Questions on a nanobody and an MmcQ/YjbR family protein: which changes help?

The target is an MmcQ/YjbR family DNA-binding protein from Enterococcus diestrammenae, possibly one domain of it: MLQRAVVSEYISTNFGTSEDFLFEKHPSFGVFRHPISGKWFGVLMEIPRRKLYVSEADDEDIVILNVKINPELGEILRNKPGIYAAYHMNKQHWVSLDLSQLSELSEVVQLVEDSFKLTR
The binder is a nanobody, numbered straight along the chain, which starts as: QVQLVESGGGLVQAGDSLRLSCAASGLTSGINAMGWFRQAPGREREFVASIMRNGETYYGTDSVKGRFAISRDNAKNTMYLQMNSLKPEDTAVYYCAANVRLPGGRFERYWGQGTQVTVSS

The predicted pose of the binder on its target:
């Protein structure tokens, strides 16, 4: 399972930004913004499992990373393990990456880079 | 203390070109990113363009893309905005911004005072 801190440090180091914690009612929601324009390109969230899955067994908290995608690739991406229609954000343009389903940072790097370019 | 100074603004006619400059001084670390915003009277400040330390560029709207070109000279800590085919709707105060790496792994965004660009028809 890919750790939140590993993902957060990767994004902060490579894009020159830090998580902004903008939501008093959701203190775990960290937003990554472009260094100049301020547009959102990533959101780390800790959420109950039921918010992302139709789950009948456990409702433990999971960590997700939302990133923007090319909507033409959405169906292909959502067929990959650990990638789902976005929680909280536009589902045509965003996906949620369930970090508990991922093991290595390399699994998210290209999607984060693509999101950064798409959100400009 | 970091300071950003814009230059190159002025009054021009539609179709003309201008080149804006932004020089940074007072740095303790490198500049991670630089960019331009503009603000016309009665309007919200608008993102125009940015450039990362690695040279990647981003533009705010399709109307400026292809007409404006951002570049930077890392050795001089100076950024430029080449503005071609200017239109009256480009009239605004143009503000330089820089994202600067600070000690302790923090980043802070600094602003210049602005330079007026006026494009008459």
């Amino acid at each position: 399972m890919l750790q939140r801190a590993v993902v957060s440090e990767y994004i902060s180091t490579n894009f020159g930004t830090s998580e902004d914690f903008l939501f008093e009612k959701h203190p775990s929601f960290g937003v990554f913004r472009h260094p100049i324009s301020g547009k959102w390109f990533g959101v780390l969230m800790e959420i109950p499992r039921r918010k992302l899955y139709v789950s009948e067994a456990d409702d433990e908290d999971i960590v997700i990373l939302n990133v923007k995608i090319n909507p033409e690739l959405g169906e292909i991406l959502r067929n990959k393990p650990g990638i789902y229609a976005a929680y909280h954000m536009n589902k045509q343009h965003w996906v949620s990456l369930d970090l508990s389903q991922l093991s290595e940072l390399s699994e998210v790097v290209q999607l984060v880079e693509d999101s950064f370019k798409l959100t400009r | 203390q970091v300071q950003l100074v814009e230059s190159g603004g002025g009054l021009v006619q539609a179709g003309d070109s201008l080149r804006l400059s932004c020089a940074a001084s007072g740095l303790t670390s490198g500049i991670n990113a630089m960019g331009w915003f503009r603000q016309a009277p009665g309007r919200e400040r608008e993102f125009v363009a940015s450039i990362m330390r690695n040279g990647e560029t981003y533009y705010g709207t399709d109307s400026v893309k292809g007409r404006f070109a951002i570049s930077r000279d890392n050795a001089k800590n100076t950024m430029y905005l080449q503005m071609n085919s200017l239109k009256p709707e480009d009239t605004a105060v143009y503000y330089c911004a820089a994202n600067v790496r600070l000690p302790g792994g923090r980043f802070e965004r600094y602003w210049g005072q602005g330079t007026q660009v006026t494009v008459s028809s």
Nothing here is measured: the structures are computed, and each change in binding reflects how a structure prediction model rates that variant's interface.

Q: Tighter or looser binding after F107Q, a replacement in the binder's third CDR loop?

A: Looser, and by a large margin, in the model's prediction. In the parent sequence, which for now is the starting design, Phe107 lies against Gly16 and Thr17 in a loop of the target. With Gln107 the model no longer settles on a dependable placement, so no new contacts can be read. A likely reason is the loss of the broad aromatic ring, which a slim, polar glutamine cannot replace. The parent sequence stays as it was.

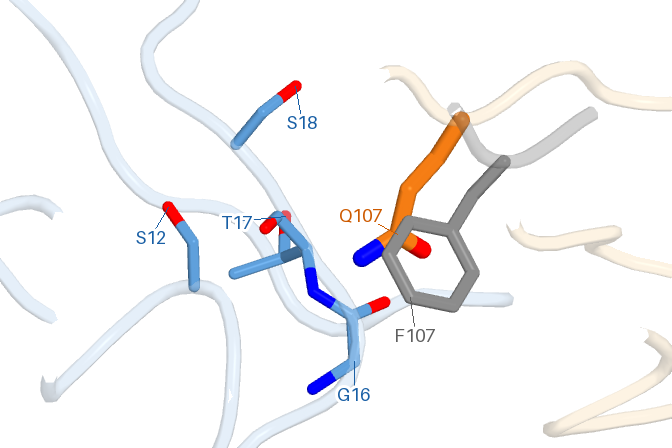
Close-up of F107Q, with the old side chain in gray, the new one in orange and target residues Ser12, Gly16, Thr17 and Ser18 in blue. In every panel, a dashed line is a polar contact in that particular model; the text counts only contacts that most of the models share.

Q: Rank Y58F, in the second CDR loop, against the parent sequence: which binds the target more strongly?

A: The variant, by a plain margin, as predicted. Tyr58 rests on the target's His34, Phe116, Lys117 and Arg120, and Phe58 rests on the same four. The two side chains differ only by a hydroxyl group. Tyr58 shows no hydrogen bond in the model, so the hydroxyl was probably costing something to bury and giving little back. The binder's Lys65 also no longer sits close to the target's Arg120, a pairing of like charges. Y58F is carried forward into a new parent sequence.

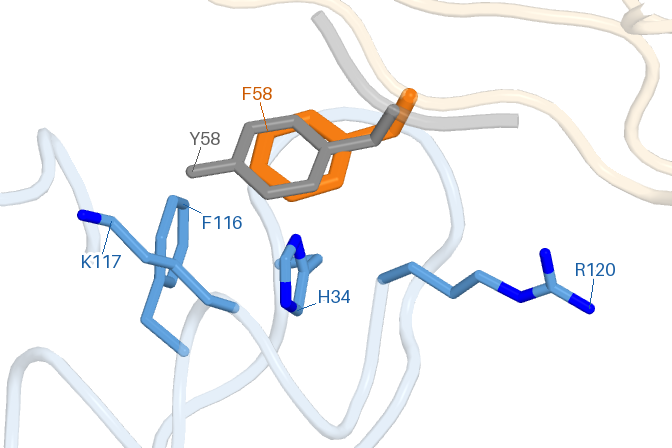
Close-up of Y58F with target residues His34, Phe116, Lys117 and Arg120.

Q: Does the A33V variant weaken or strengthen the association of the binder with the target?

A: It weakens it greatly, according to the model. Ala33, in the first CDR loop, sits snugly on the target's Pro35 and Ile36. Valine is just as greasy but bulkier, and with it the predicted placement becomes unreliable. Since the character of the side chain hardly changes, the likely trouble is size: there seems to be little spare room here. The parent sequence keeps Ala33.

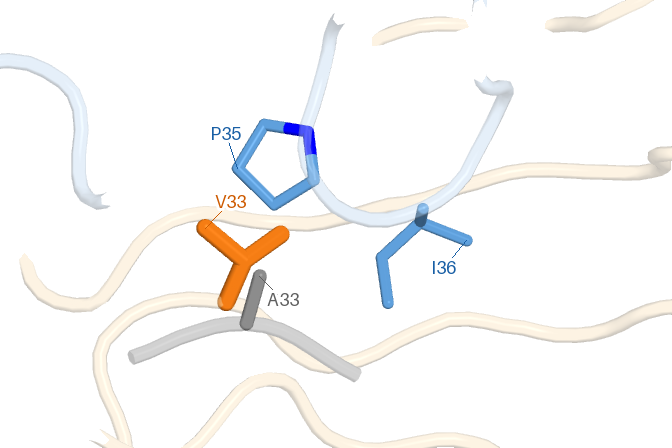
Close-up of A33V with target residues Pro35 and Ile36.

Q: Does G35Q, also in the first CDR loop, bring about stronger binding than that of the parent sequence?

A: No, binding is predicted to weaken severely. Gly35 has no side chain and only grazes the target's Ile36. Gln35 leaves the model without a trustworthy placement. The inference is again one of size, since a long, polar side chain is put where there was none, close to a greasy part of the target. The replacement is not kept.

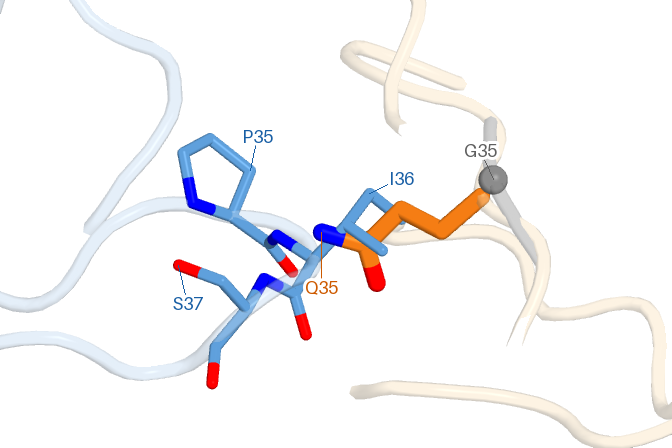
Close-up of G35Q, the variant laid onto the earlier design's pose, with target residues Pro35, Ile36 and Ser37.

Q: Compare the G30S+F58Y+N99L variant with the parent sequence: which binds the target more tightly?

A: The parent sequence does, by a wide margin in the prediction. Before the change, Gly30 in the first CDR loop has no steady contact with the target, Phe58 covers His34, Phe116, Lys117 and Arg120, and Asn99 in the third CDR loop lies on Pro35. Afterwards no dependable placement is found, so none of the three new side chains can be assigned a contact. F58Y merely restores the starting residue, which was tolerated before, so it probably does not account for a loss this large by itself. The trial cannot divide the blame further, and all three replacements are dropped.

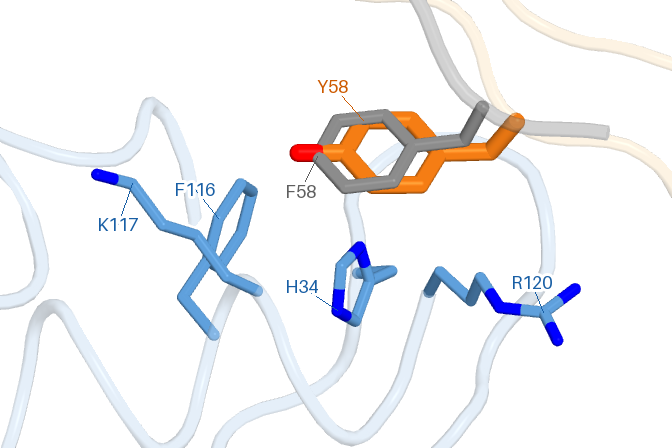
Close-up of F58Y with target residues His34, Phe116, Lys117 and Arg120.

Q: We would like to know, if possible, whether the G105R variant should be considered a downgrade from the parent sequence.

A: No, essentially a lateral move, as far as the model can tell. Gly105, in the third CDR loop, only grazes the target's Ser18. Arg105 reaches Glu9 on a target helix and forms a salt bridge with it, a sensible match of opposite charges. Yet predicted binding stays about the same, perhaps because holding a long, flexible side chain still costs about as much as the new contact gives. The parent sequence keeps Gly105.

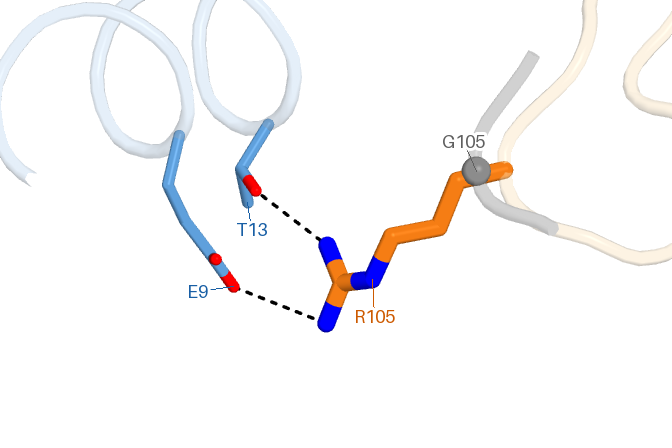
Close-up of G105R with target residues Glu9 and Thr13.

Q: Tighter or looser binding after F58M+Y59R+N99Y?

A: Much looser, the model predicts. Phe58 loses its hold on the target's Phe116 and Lys117 when it becomes Met58, which keeps His34 and Arg120 and adds Ser37. Tyr59, its neighbor in the second CDR loop, had only brushed Arg120, and Arg59 has no steady contact at all. Tyr99 looks better on paper than Asn99: it hydrogen-bonds to Thr17 and covers both Pro35 and Ile36. Meanwhile, the binder's Ala33 loses its contact with Pro35. Trading an aromatic ring for a flexible chain at position 58 may contribute, but the three changes came together and cannot be told apart. None is carried forward.

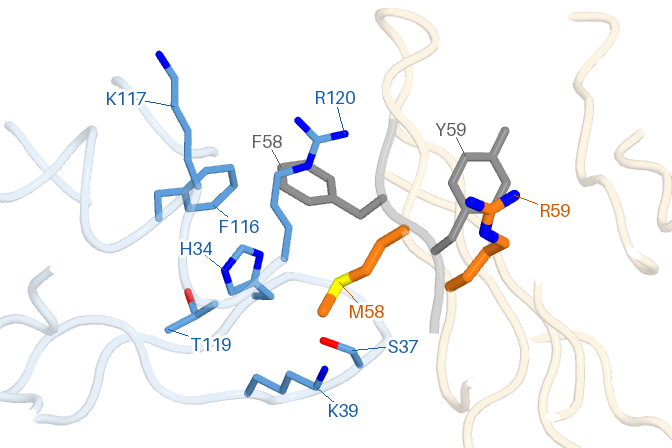
Close-up of F58M and Y59R with target residues His34, Ser37, Lys39, Phe116, Lys117, Thr119 and Arg120.

Q: Rank G105N against the parent sequence: which binds the target more strongly?

A: The variant appears stronger, by a plain margin in the prediction. Gly105 had grazed Ser18 of the target, and Asn105 lightly touches Ser12 instead. Elsewhere, the binder's Glu56 comes to rest against the target's Lys117. These are modest differences, and they do not fully explain the gain. G105N joins Y58F in the new parent sequence.

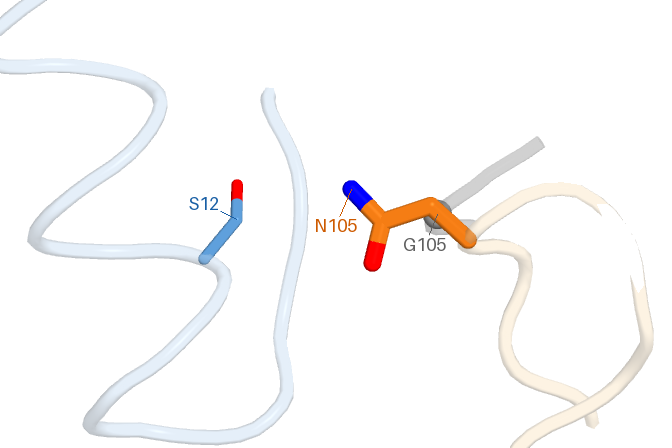
Close-up of G105N with target residue Ser12.

Q: Does the R109K variant weaken or strengthen the association of the binder with the target?

A: It does neither, by the model's estimate. Arg109, late in the third CDR loop, uses its side chain to hydrogen-bond to the backbone of the target's Ile36. Lys109 makes the same kind of bond and also rests against Ile36. Both side chains are long and positively charged, so it is reasonable that one can stand in for the other. The parent sequence keeps Arg109.

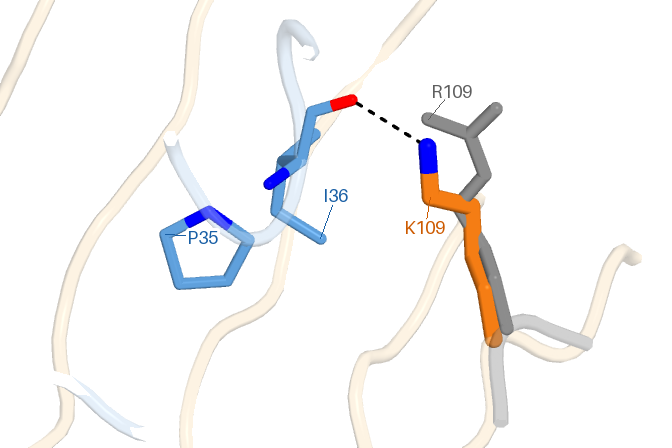
Close-up of R109K with target residues Pro35 and Ile36.

Q: Does R101L, in the third CDR loop, bring about stronger binding than that of the parent sequence?

A: No, binding weakens by a plain margin, as computed. Arg101 only brushes the target's Ser12 in this model, and Leu101 has no steady contact with the target. A shorter, greasy side chain gives up both the reach and the polar character of arginine, which probably matters beside a polar serine. Arg101 stays.

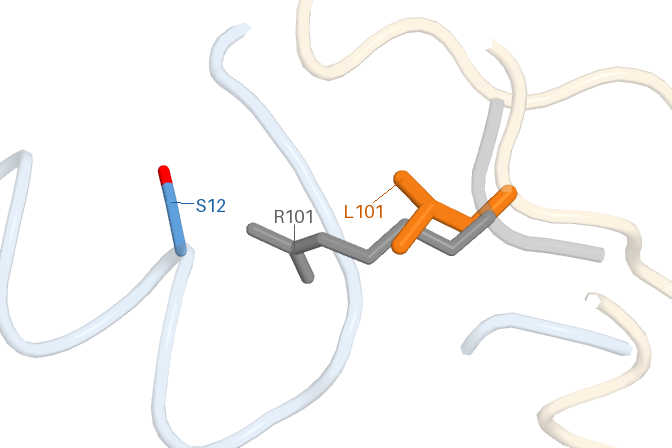
Close-up of R101L with target residue Ser12.

Q: Compare the M34A+N99S+R109H variant with the parent sequence: which binds the target more tightly?

A: The M34A+N99S+R109H variant, by a plain margin in the prediction. Ala34, in the first CDR loop, grazes Ile36 just as Met34 did. Ser99 lightly touches Gly16, Pro35 and Ile36, where Asn99 had lain on Pro35. His109 hydrogen-bonds through its side chain to the backbone of Pro35, where Arg109 had bonded to that of Ile36. Two unchanged binder residues also gain: Arg101 now hydrogen-bonds to the backbone of Ser12, and Phe107 reaches Ser18. Which replacement brings the benefit cannot be said, because they were tried only as a set. All three are carried forward.

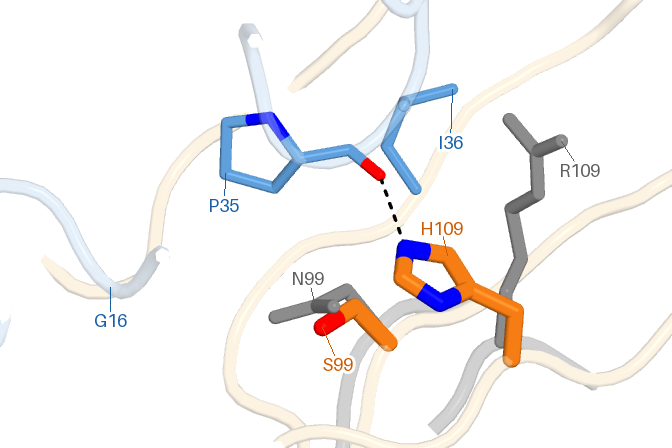
Close-up of N99S and R109H with target residues Gly16, Pro35 and Ile36.

Q: We would like to know, if possible, whether the R101L variant, now made in the new parent sequence, should be considered a downgrade.

A: Yes, a downgrade, and a plain one in the model. Here the side chain of Arg101 hydrogen-bonds to the backbone of both Ser12 and Thr13 on the target. Leu101 cannot form such bonds and finds no steady contact. The binder's Asn105 also loses its place on Ser12, and Phe107 loses Ser18. The missing hydrogen bonds are the likeliest reason. Arg101 stays once more.

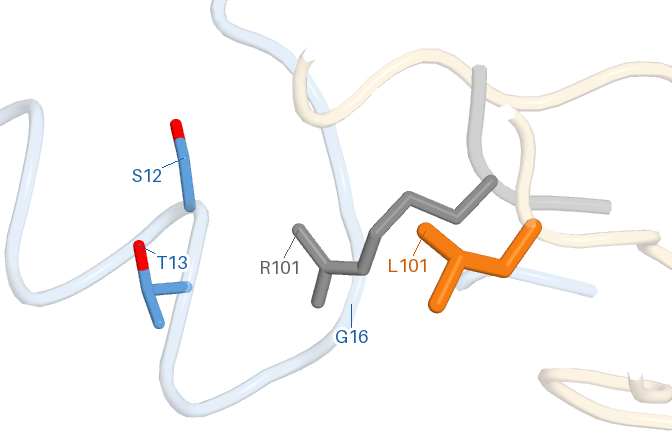
Close-up of R101L with target residues Ser12, Thr13 and Gly16.

Q: Tighter or looser binding after R101Q?

A: Looser, plainly so in the prediction. Glutamine, unlike leucine, can form hydrogen bonds, yet Gln101 makes no steady contact where Arg101 had bonded to the backbone of Ser12 and Thr13. Glutamine is shorter than arginine and carries no charge, so being polar is apparently not enough at this position. The parent sequence is unchanged.

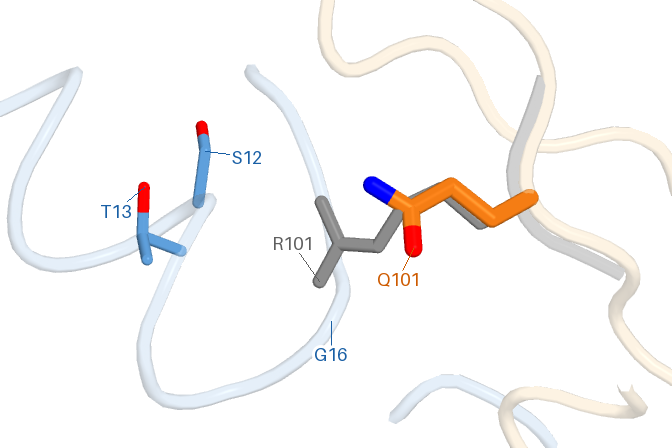
Close-up of R101Q with target residues Ser12, Thr13 and Gly16.

Q: Rank A98Y+N105T+F107H, all in the third CDR loop, against the parent sequence: which binds the target more strongly?

A: The parent sequence, by a large predicted margin. Tyr98 only grazes Ile36, no more than Ala98 did, despite its much greater size. Thr105 lightly touches Glu9, Thr17 and Ser18 but gives up the closer contact that Asn105 had with Ser12. His107 still lies on Gly16 and Thr17 but loses Ser18, and the binder's Arg101 loses its hydrogen bond to the backbone of Ser12. Histidine's ring is smaller and more polar than phenylalanine's, which may be part of the story, though the trial does not isolate it. None of the three is kept.

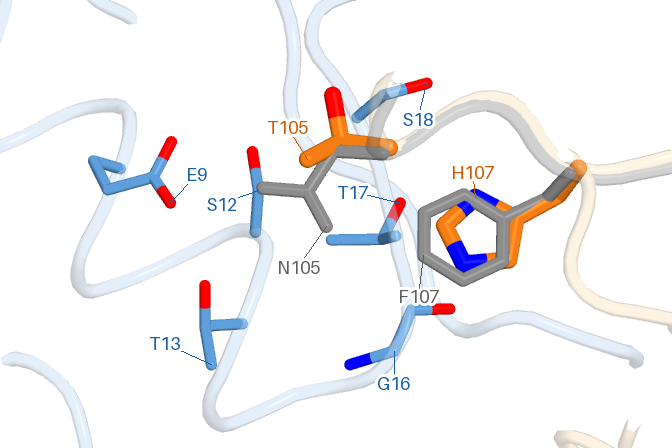
Close-up of F107H and N105T with target residues Glu9, Ser12, Thr13, Gly16, Thr17 and Ser18.

Q: Does the S99E variant weaken or strengthen the association of the binder with the target?

A: It weakens it, and the predicted loss is large. Ser99 is small and lightly touches Gly16, Pro35 and Ile36. With Glu99 the model finds no placement it can rely on. A longer, negatively charged side chain is probably a poor neighbor for the greasy Pro35 and Ile36. The parent sequence keeps Ser99.

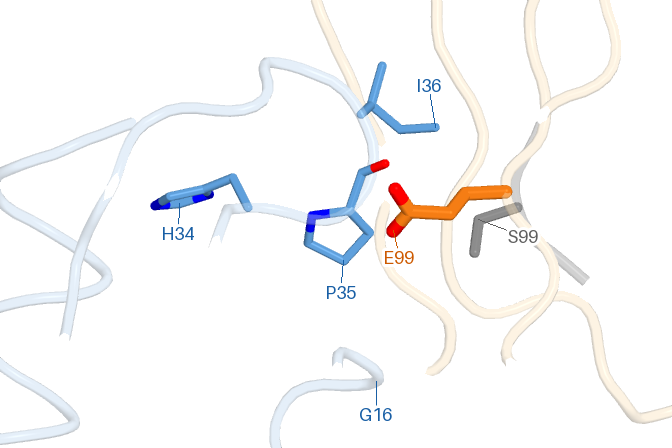
Close-up of S99E, the variant laid onto the earlier design's pose, with target residues Gly16, His34, Pro35 and Ile36.

Q: Does H109M bring about stronger binding than that of the parent sequence?

A: No; predicted binding matches the reference. His109 hydrogen-bonds to the backbone of Pro35. Met109 cannot do so with its side chain, but it rests against Ile36 instead. One greasy contact seems to make up for one lost polar contact. With nothing gained overall, His109 stays.

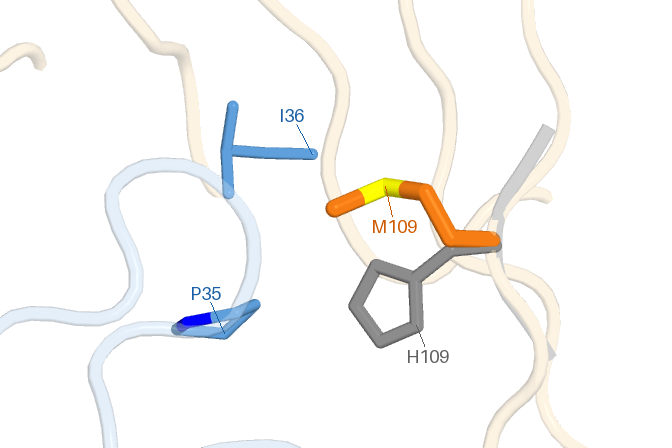
Close-up of H109M with target residues Pro35 and Ile36.

Q: Compare the G35A+Y59W+A97G variant with the parent sequence: which binds the target more tightly?

A: The parent sequence does, by a wide margin in the model. Gly35 and Ala97 each graze Ile36, and Tyr59 grazes Arg120, so none of the three is a major contact beforehand. Together, their replacements leave the model without a dependable placement. The slight contacts lost do not explain so large a drop, and the trial cannot say which change is responsible. All three are dropped.

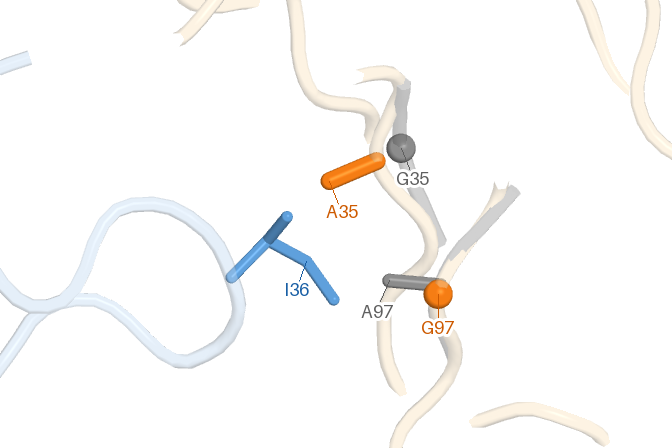
Close-up of G35A and A97G, the variant laid onto the earlier design's pose, with target residue Ile36.

Q: We would like to know, if possible, whether the F107L variant should be considered a downgrade from the parent sequence.

A: Yes, a downgrade, and a large one as predicted. Phe107 covers Gly16, Thr17 and Ser18, while Leu107 yields no reliable placement. Leucine is greasy too, so greasiness alone does not seem to be what matters; the larger, flat aromatic ring probably does. Phe107 stays.

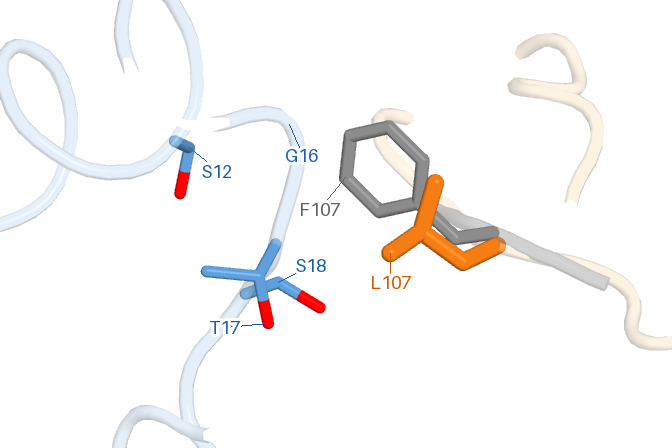
Close-up of F107L, the variant laid onto the earlier design's pose, with target residues Ser12, Gly16, Thr17 and Ser18.

Q: Which sequence is the best overall?

A: It is the parent sequence that stands after the last trial, the starting design with Y58F+G105N+M34A+N99S+R109H. Its predicted binding is far stronger than that of the starting design, and the model places it with confidence. Whether it binds in reality is unknown. It reads: QVQLVESGGGLVQAGDSLRLSCAASGLTSGINAAGWFRQAPGREREFVASIMRNGETFYGTDSVKGRFAISRDNAKNTMYLQMNSLKPEDTAVYYCAASVRLPGNRFEHYWGQGTQVTVSS

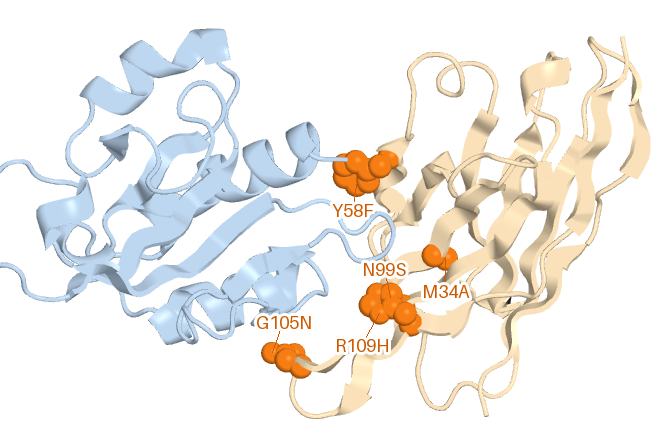
The whole final complex, with the target in pale blue, the binder in pale orange and the side chains that differ from the start as orange spheres.

Q: What does this target want from a binder?

A: The predictions favor a large aromatic side chain at binder position 107, lying over the target's loop at Gly16, Thr17 and Ser18. Glutamine and leucine each fail badly there on their own, and histidine fails in company. They also favor phenylalanine at position 58, against His34, Phe116, Lys117 and Arg120. It does better than tyrosine, while methionine was tried only within a losing set.

Position 101 calls for arginine, whose long, charged side chain can hydrogen-bond to the backbone of Ser12 and Thr13. Neither leucine nor glutamine replaces it. Beside it, asparagine at 105 is favored over glycine, though the contacts only partly show why, and an arginine there gains a salt bridge but no predicted benefit.

Around Pro35 and Ile36, the predictions favor small side chains that fit closely: alanine at 33 and glycine at 35. Valine at 33 and glutamine at 35 both appear too big. At position 99, serine belongs to a winning set and glutamate is strongly disfavored, so bulk combined with negative charge is best avoided there. Position 109 is more forgiving: arginine and lysine look equivalent in one parent sequence, and histidine and methionine in a later one.

The broader lesson is that a new contact is not always a gain. Here the predictions reward keeping the close fit around Pro35 and Ile36, the aromatic rings at 58 and 107, and the arginine at 101 before reaching for anything more.